Side-chain replacements in a minibinder against gas vesicle protein G

The target was gas vesicle protein G from Cyanophyceae.

Target sequence: MVWQLLTWPAQSLLWLAEQIRERAEAQLDSKENLQKELTALQIQLDLGEIDEETYSQREEEILLALEALAQAEAGSADEDP

Starting binder sequence: SELMVTIILARAAHRIRNSILSFERDGLNGDEKLRQAKQEAEDARAEAEQYVENEEDEAIVEYDMGRIDAAVARLAAKVEAFRNQ

Backbone model:
């Protein structure tokens, strides 16, 4: 029936909107988790639970992940010339 | 942008901490490392300010600059302690 073809685009748009929402939520969660990890490392260093060399290695890993998220945000947003 | 401010200032803090570790290992070039750390702090603040869009971003700058300034002071103290050996 042709009627099914007319409703398919609406269902596809709803599915797509749900996928976009899920990706945005996952990206936001990753950023918040990485920022929490950075704060936790700072606290661990201040308490003497880790040494500065361990802190530096872990910090580098977190910064690389944050930079990857920043590139993902820039790639998905239009920039004004 | 909160993310860009965080990255820029955390990178600066990271480099300054690595300078402290390097000086602790070899005791070399303390005055130059301190000069470079101070320059890095100034450059990082200026770069991060380009991404400040609101009051929350400014608060992040002040928080992270506090930690950067503390790291510079730690390096300065270690350089001075080495000089007094």
């Amino acid at each position: 029936m042709v009627w099914q073809l007319l409703t398919w685009p609406a269902q596809s748009l709803l599915w797509l909107a749900e996928q976009i929402r899920e990706r945005a939520e996952a990206q936001l969660d990753s950023k918040e988790n990485l920022q929490k990890e950075l704060t936790a490392l700072q606290i661990q260093l201040d308490l003497g639970e880790i040494d500065e060399e361990t802190y530096s290695q872990r910090e580098e890993e977190i910064l690389l992940a944050l930079e990857a998220l920043a590139q993902a945000e820039a790639g998905s947003a239009d920039e004004d010339p | 942008s909160e993310l860009m401010v965080t990255i820029i200032l955390a990178r600066a803090a990271h480099r300054i901490r690595n300078s402290i570790l390097s000086f602790e290992r070899d005791g070399l070039n303390g005055d130059e490392k301190l000069r470079q750390a101070k320059q890095e702090a100034e450059d990082a603040r200026a770069e991060a300010e380009q991404y400040v869009e609101n009051e929350e971003d400014e608060a992040i700058v002040e928080y992270d600059m506090g930690r950067i300034d503390a790291a510079v002071a730690r390096l300065a103290a270690k350089v001075e302690a080495f000089r007094n050996q």

All structures and changes in binding described here were predicted by a computational model, and none was observed in an experiment.

The first design made A10K+R11Y+L21A in helix 1 of the starting binder, which served as the template (the best design so far). A10 had grazed the target's L38, E59 and L63, R11 had formed salt bridges with its E60 and E67 and rested on L63, and L21 had lain against its E52 and E53. By the model, this design was less likely to bind. It had no reliable pose, and the blame could not be divided among the three replacements.

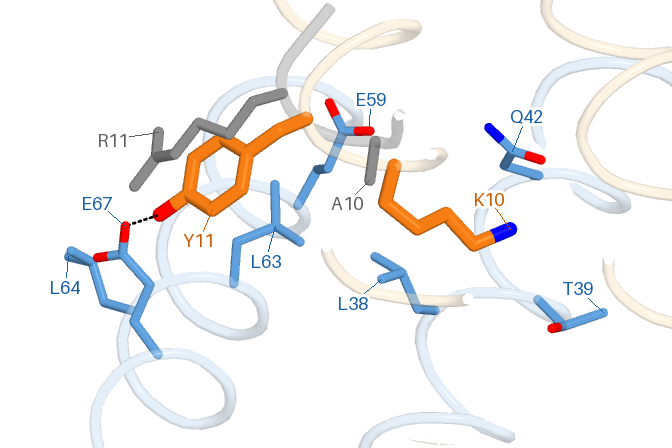
R11Y and A10K near the target's L38, E59, L63 and E67, with old side chains in gray, new ones in orange and target residues in blue. Each close-up shows one of several predicted models, with close polar atoms joined by dashes; a bond that most other predictions lack is treated as absent in the text.

I7M changed a helix 1 residue that had packed against the target's L66 and E67. The model judged binding less likely than for the template and could not place the binder with confidence. Methionine is hydrophobic too, but its flexible chain may have made a less well-defined surface than isoleucine.

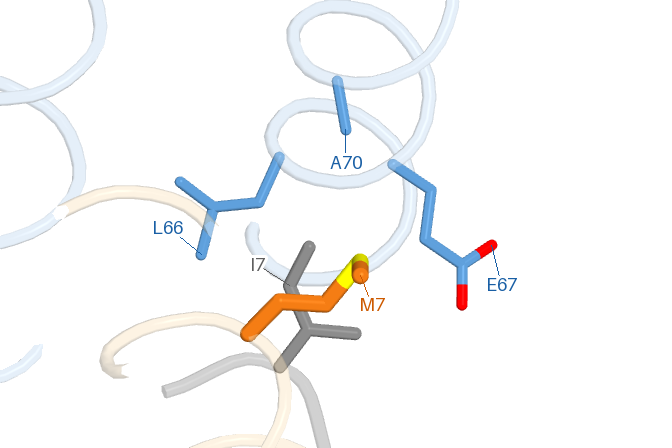
I7M beside the target's L66, E67 and A70.

Next came H14R+L21A+A73S. The binder's H14 had touched the target's S56, E59, E60 and L63, hydrogen bonding to both glutamates. L21 had met the target's E52 and E53, while A73, in helix 3, had no lasting contact. Binding became less likely in the prediction, and no dependable pose emerged. The loss of the well-connected histidine was a plausible cause, though this design did not isolate it.

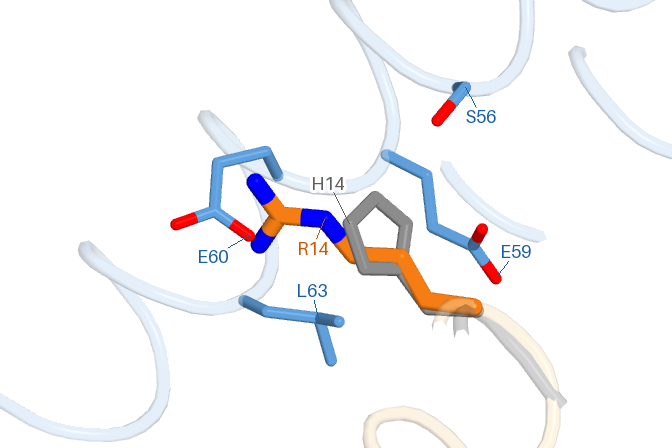
H14R, laid onto the template's pose, with the target's S56, E59, E60 and L63.

R11L exchanged the binder arginine that had bridged the target's E60 and E67 and leaned on L63. This design was less likely to bind, by the model, and its placement was uncertain. Leucine cannot pair with carboxylates, so this template probably relied on the positive charge.

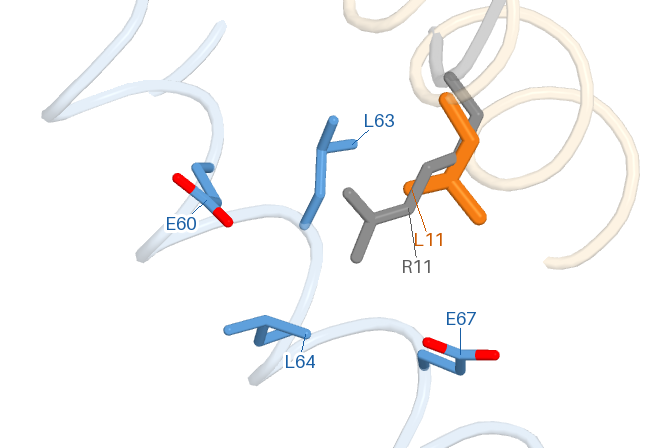
R11L near the target's E60, L63, L64 and E67.

R11Y, on its own, put an aromatic ring in place of the same salt-bridging arginine. The predicted chance of binding fell, again without a trustworthy pose. Two different neutral side chains had now fared poorly, which supported the inference about charge.

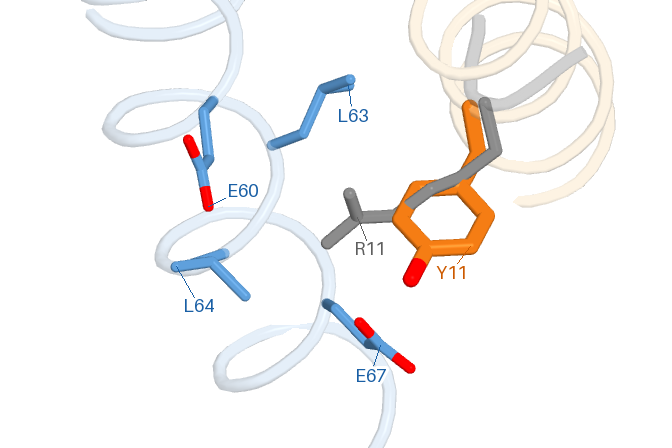
R11Y near the target's E60, L63, L64 and E67.

A10L enlarged the helix 1 alanine that had only just reached the target's L38, E59 and L63. The model found this design more likely to bind, and it became the template. L10 packed against all three residues and the target's I62, apparently filling a largely hydrophobic space that alanine had left open. The binder's E2 and R17 gained salt bridges to the target's K31 and E52, respectively, although H14 lost its hydrogen bond to the target's E60.

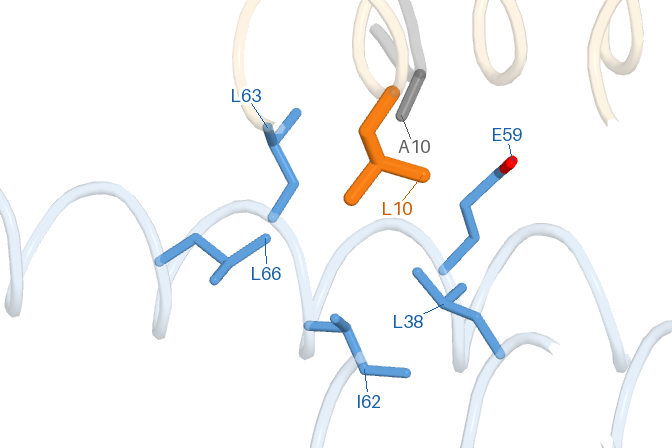
A10L among the target's L38, E59, I62, L63 and L66.

L10F swapped that leucine, seated on the target's L38, E59, I62 and L63, for a larger ring. Compared with the new template, it was less likely to bind, by the model. F10 kept only L38 and L63, and the binder's R17 lost its salt bridge to the target's E52. Despite some gains elsewhere, the rigid ring seemed to fit the space less well than leucine.

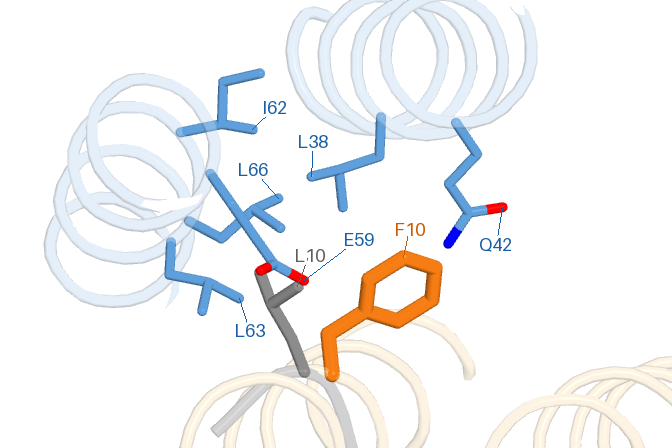
L10F among the target's L38, E59, I62 and L63.

L3I altered a residue near the start of helix 1 that had rested on the target's K31, L69 and A70. The predicted likelihood of binding was about the same, so the template was kept. I3 touched the same three residues, suggesting that this patch accepted either branching pattern.

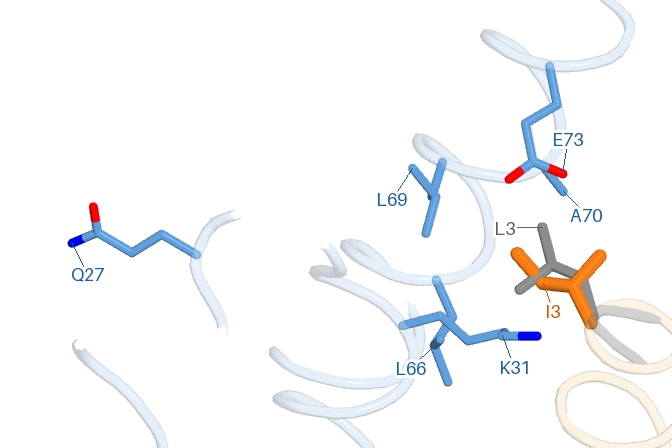
L3I beside the target's K31, L69 and A70.

L3I+I7F+D64Y combined that replacement with two others. The binder's I7 had packed on the target's L66 and E67, and D64, in helix 3, had brushed its Q35. This combination was more likely to bind, by the model, and all three replacements entered the template. I3 now met the target's L69, A70 and E73, F7 extended to its L63, and Y64 lay against its L38. The binder's Y63 also gained packing and a hydrogen bond with the target's Q42, while R11 lost its salt bridge to the target's E67.

Since L3I alone had made little difference, the two new rings probably helped by covering hydrophobic surface, but their shares could not be separated. F7 also suggested that methionine's trouble at that position had been shape or flexibility rather than size.

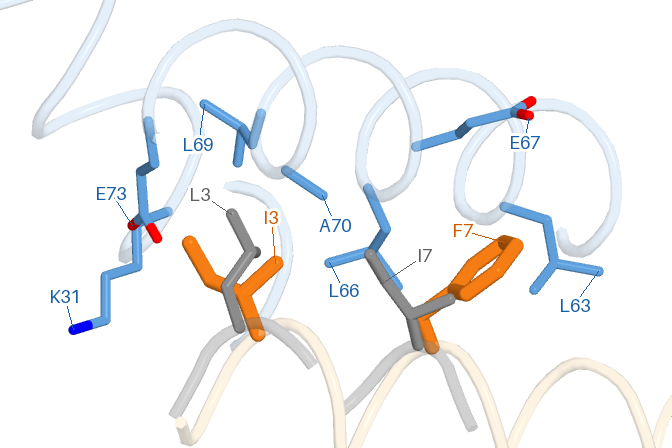
L3I and I7F along the target's K31, L63, L66, E67, L69, A70 and E73.

L10Q made a polar residue of the binder leucine that had packed against the target's L38, E59 and L63. The model rated binding far less likely and found no convincing pose. Glutamine is close to leucine in size, so the likely cost was burying an amide between the target's leucines without good hydrogen-bond partners.

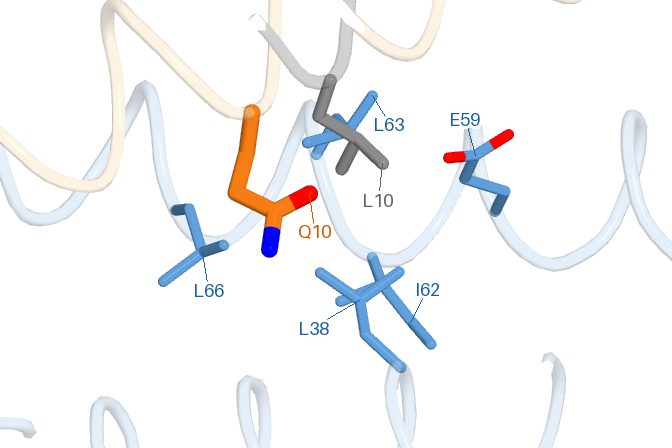
L10Q among the target's L38, E59, I62 and L63.

R67N shortened a helix 3 side chain that had touched the target's Q42 and formed a salt bridge with its D46. The design was about as likely to bind as the template, by the model, and was not carried forward. N67 made no stable contact, and the binder's Y63 lost its hold on the target's Q42. These contacts evidently added little, perhaps because water competes well for exposed polar groups.

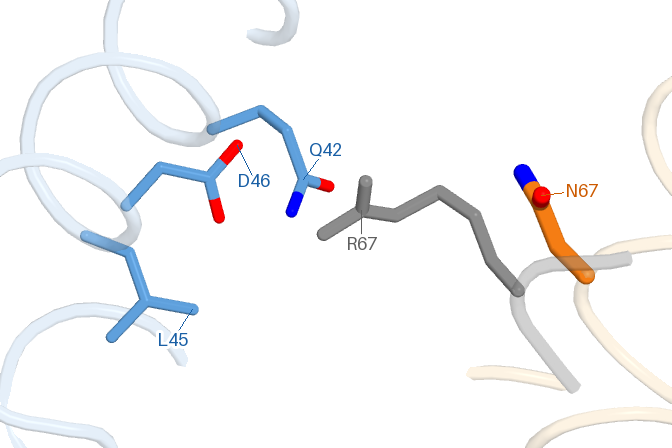
R67N near the target's Q42, L45 and D46.

H14R was then made alone. The binder's histidine had been lying on the target's S56, E59, E60 and L63, with a hydrogen bond to E59. Predicted binding became much less likely, and the pose could no longer be trusted. A positive charge might seem ideal beside two glutamates, but the site probably needed histidine's compact shape and hydrogen-bond geometry.

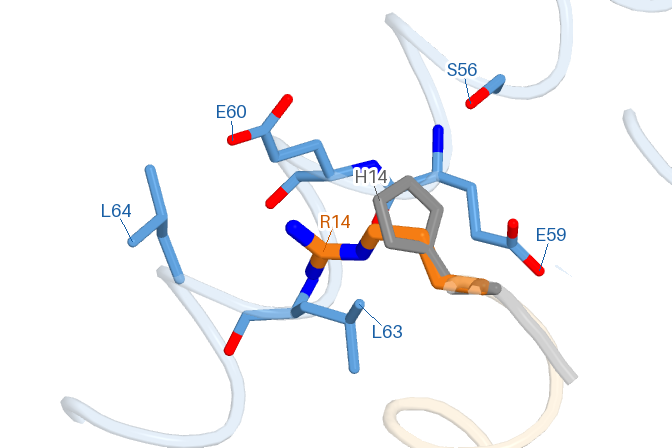
H14R, laid onto the template's pose, near the target's S56, E59, E60 and L63.

A13L added bulk at a helix 1 position with no consistent target contact. By the model, the result was less likely to bind. L13 did not engage the target either. The binder's R17 gained a hydrogen bond to the target's Y55, but Y63 and R67 lost their packing on its Q42, and the salt bridge to its D46 disappeared. Similar losses had been harmless with R67N, so the contacts did not clearly explain the decline.

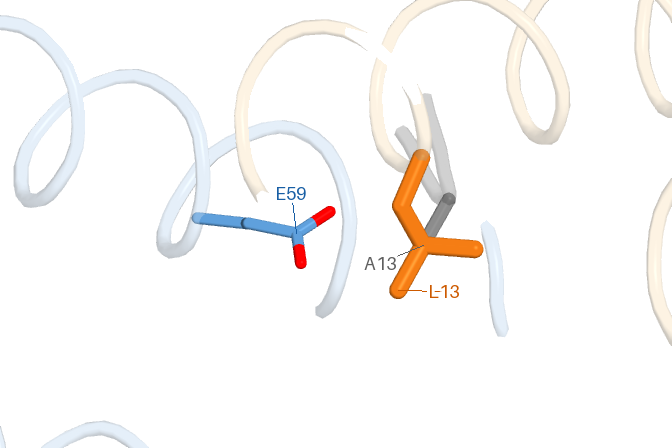
A13L near the target's E59.

In R11E+A13G+Y63Q, the binder's R11 had by now only skimmed the target's L63, A13 had no regular partner, and Y63 had packed on and hydrogen bonded to the target's Q42. The model put the chance of binding far below the template's, with no reliable pose. Glutamate could have been repelled by the acidic target helix, glycine could have loosened the binder's helix, and glutamine lacked the ring. None was tested separately.

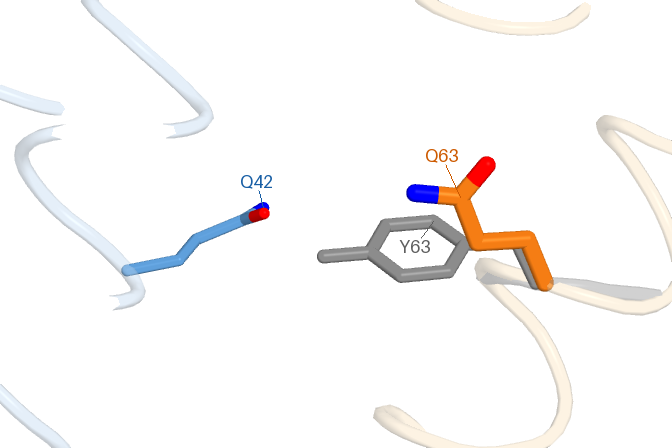
Y63Q, laid onto the template's pose, beside the target's Q42.

E2R+I3V+R74P changed three contacting binder residues. E2 had paired with the target's K31 and hydrogen bonded to its Q35, I3 had packed on its L69, A70 and E73, and R74 had formed a salt bridge with its E52. This design was far less likely to bind, by the model, and could not be positioned confidently. Any or all of the replacements may have contributed, since arginine put a like charge near the target's K31, valine offered less surface, and proline tends to break helices.

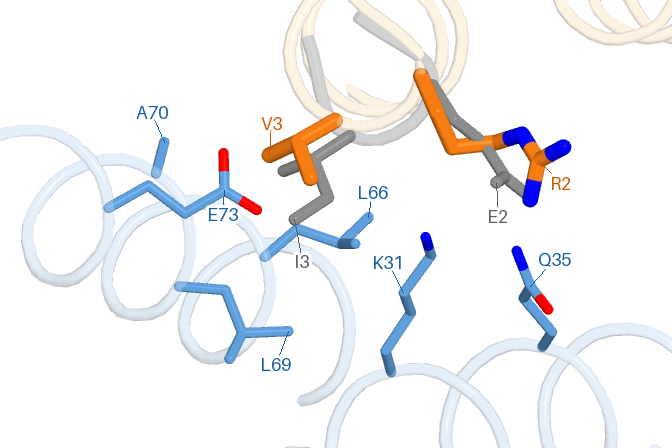
I3V and E2R, laid onto the template's pose, near the target's K31, Q35, L69, A70 and E73.

A71L enlarged a helix 3 alanine that had made no sustained contact with the target. Binding was more likely, according to the model, and the design became the template. L71 did not contact the target either, and the only gain was packing between the binder's E2 and the target's K31. That hardly explained the result, though leucine may have steadied the binder's own fold.

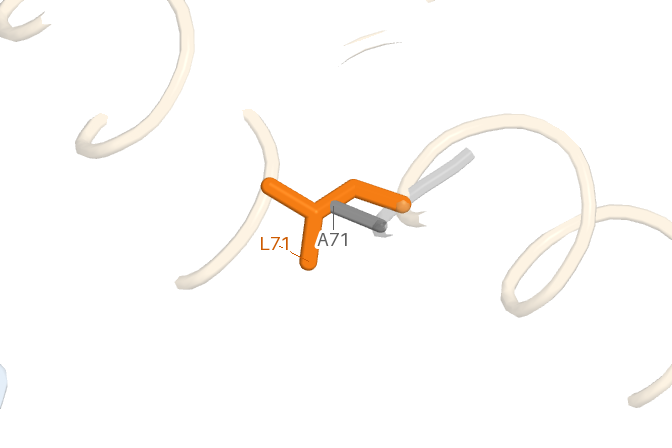
A71L, with no target residue close enough to be drawn.

This was the best design overall. It carried L3I+I7F+A10L+D64Y+A71L and was far more likely to bind than the starting binder, by the model, with a confidently predicted interface.

Final binder sequence: SEIMVTFILLRAAHRIRNSILSFERDGLNGDEKLRQAKQEAEDARAEAEQYVENEEDEAIVEYYMGRIDALVARLAAKVEAFRNQ

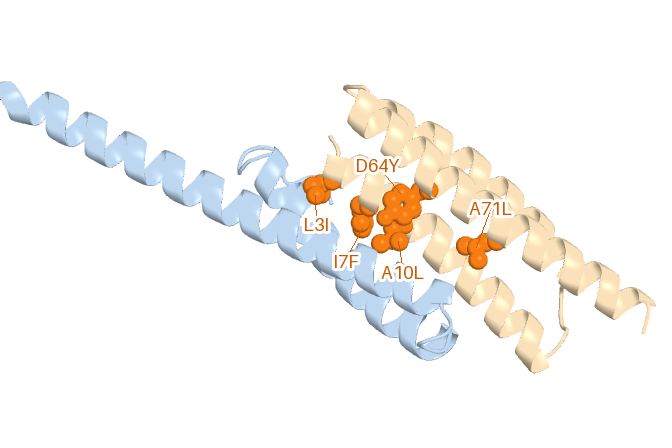
The whole final complex, with the target in pale blue, the binder in pale orange and the side chains that differ from the start as orange spheres.

For this target, the predictions favored a hydrophobic stripe along binder helix 1. Leucine at position 10, against the target's L38 and L63, did better than smaller, aromatic or polar alternatives. Position 3 accepted leucine or isoleucine against the target's L69 and A70. Phenylalanine at 7, over the target's L63 and L66, and tyrosine at 64 were favored as part of a combination. Position 14 called for histidine beside the target's E59.

Around this center, the best model paired the binder's E2 with the target's K31, and its R17, R25 and R74 with the target's E52 and E53, though none of these pairs was tested alone. The binder's Y63 and Y64 hydrogen bonded to the target's Q42, while its R67 appeared dispensable. Arginine remained the safest choice at 11, even after its salt bridges faded. Away from the interface, the predictions favored leucine at 71 but alanine at 13. They argued most strongly against glutamine at 10 and arginine at 14, and also against methionine at 7. Combinations that brought in charge reversals along with glycine or proline fared very poorly in the model as well.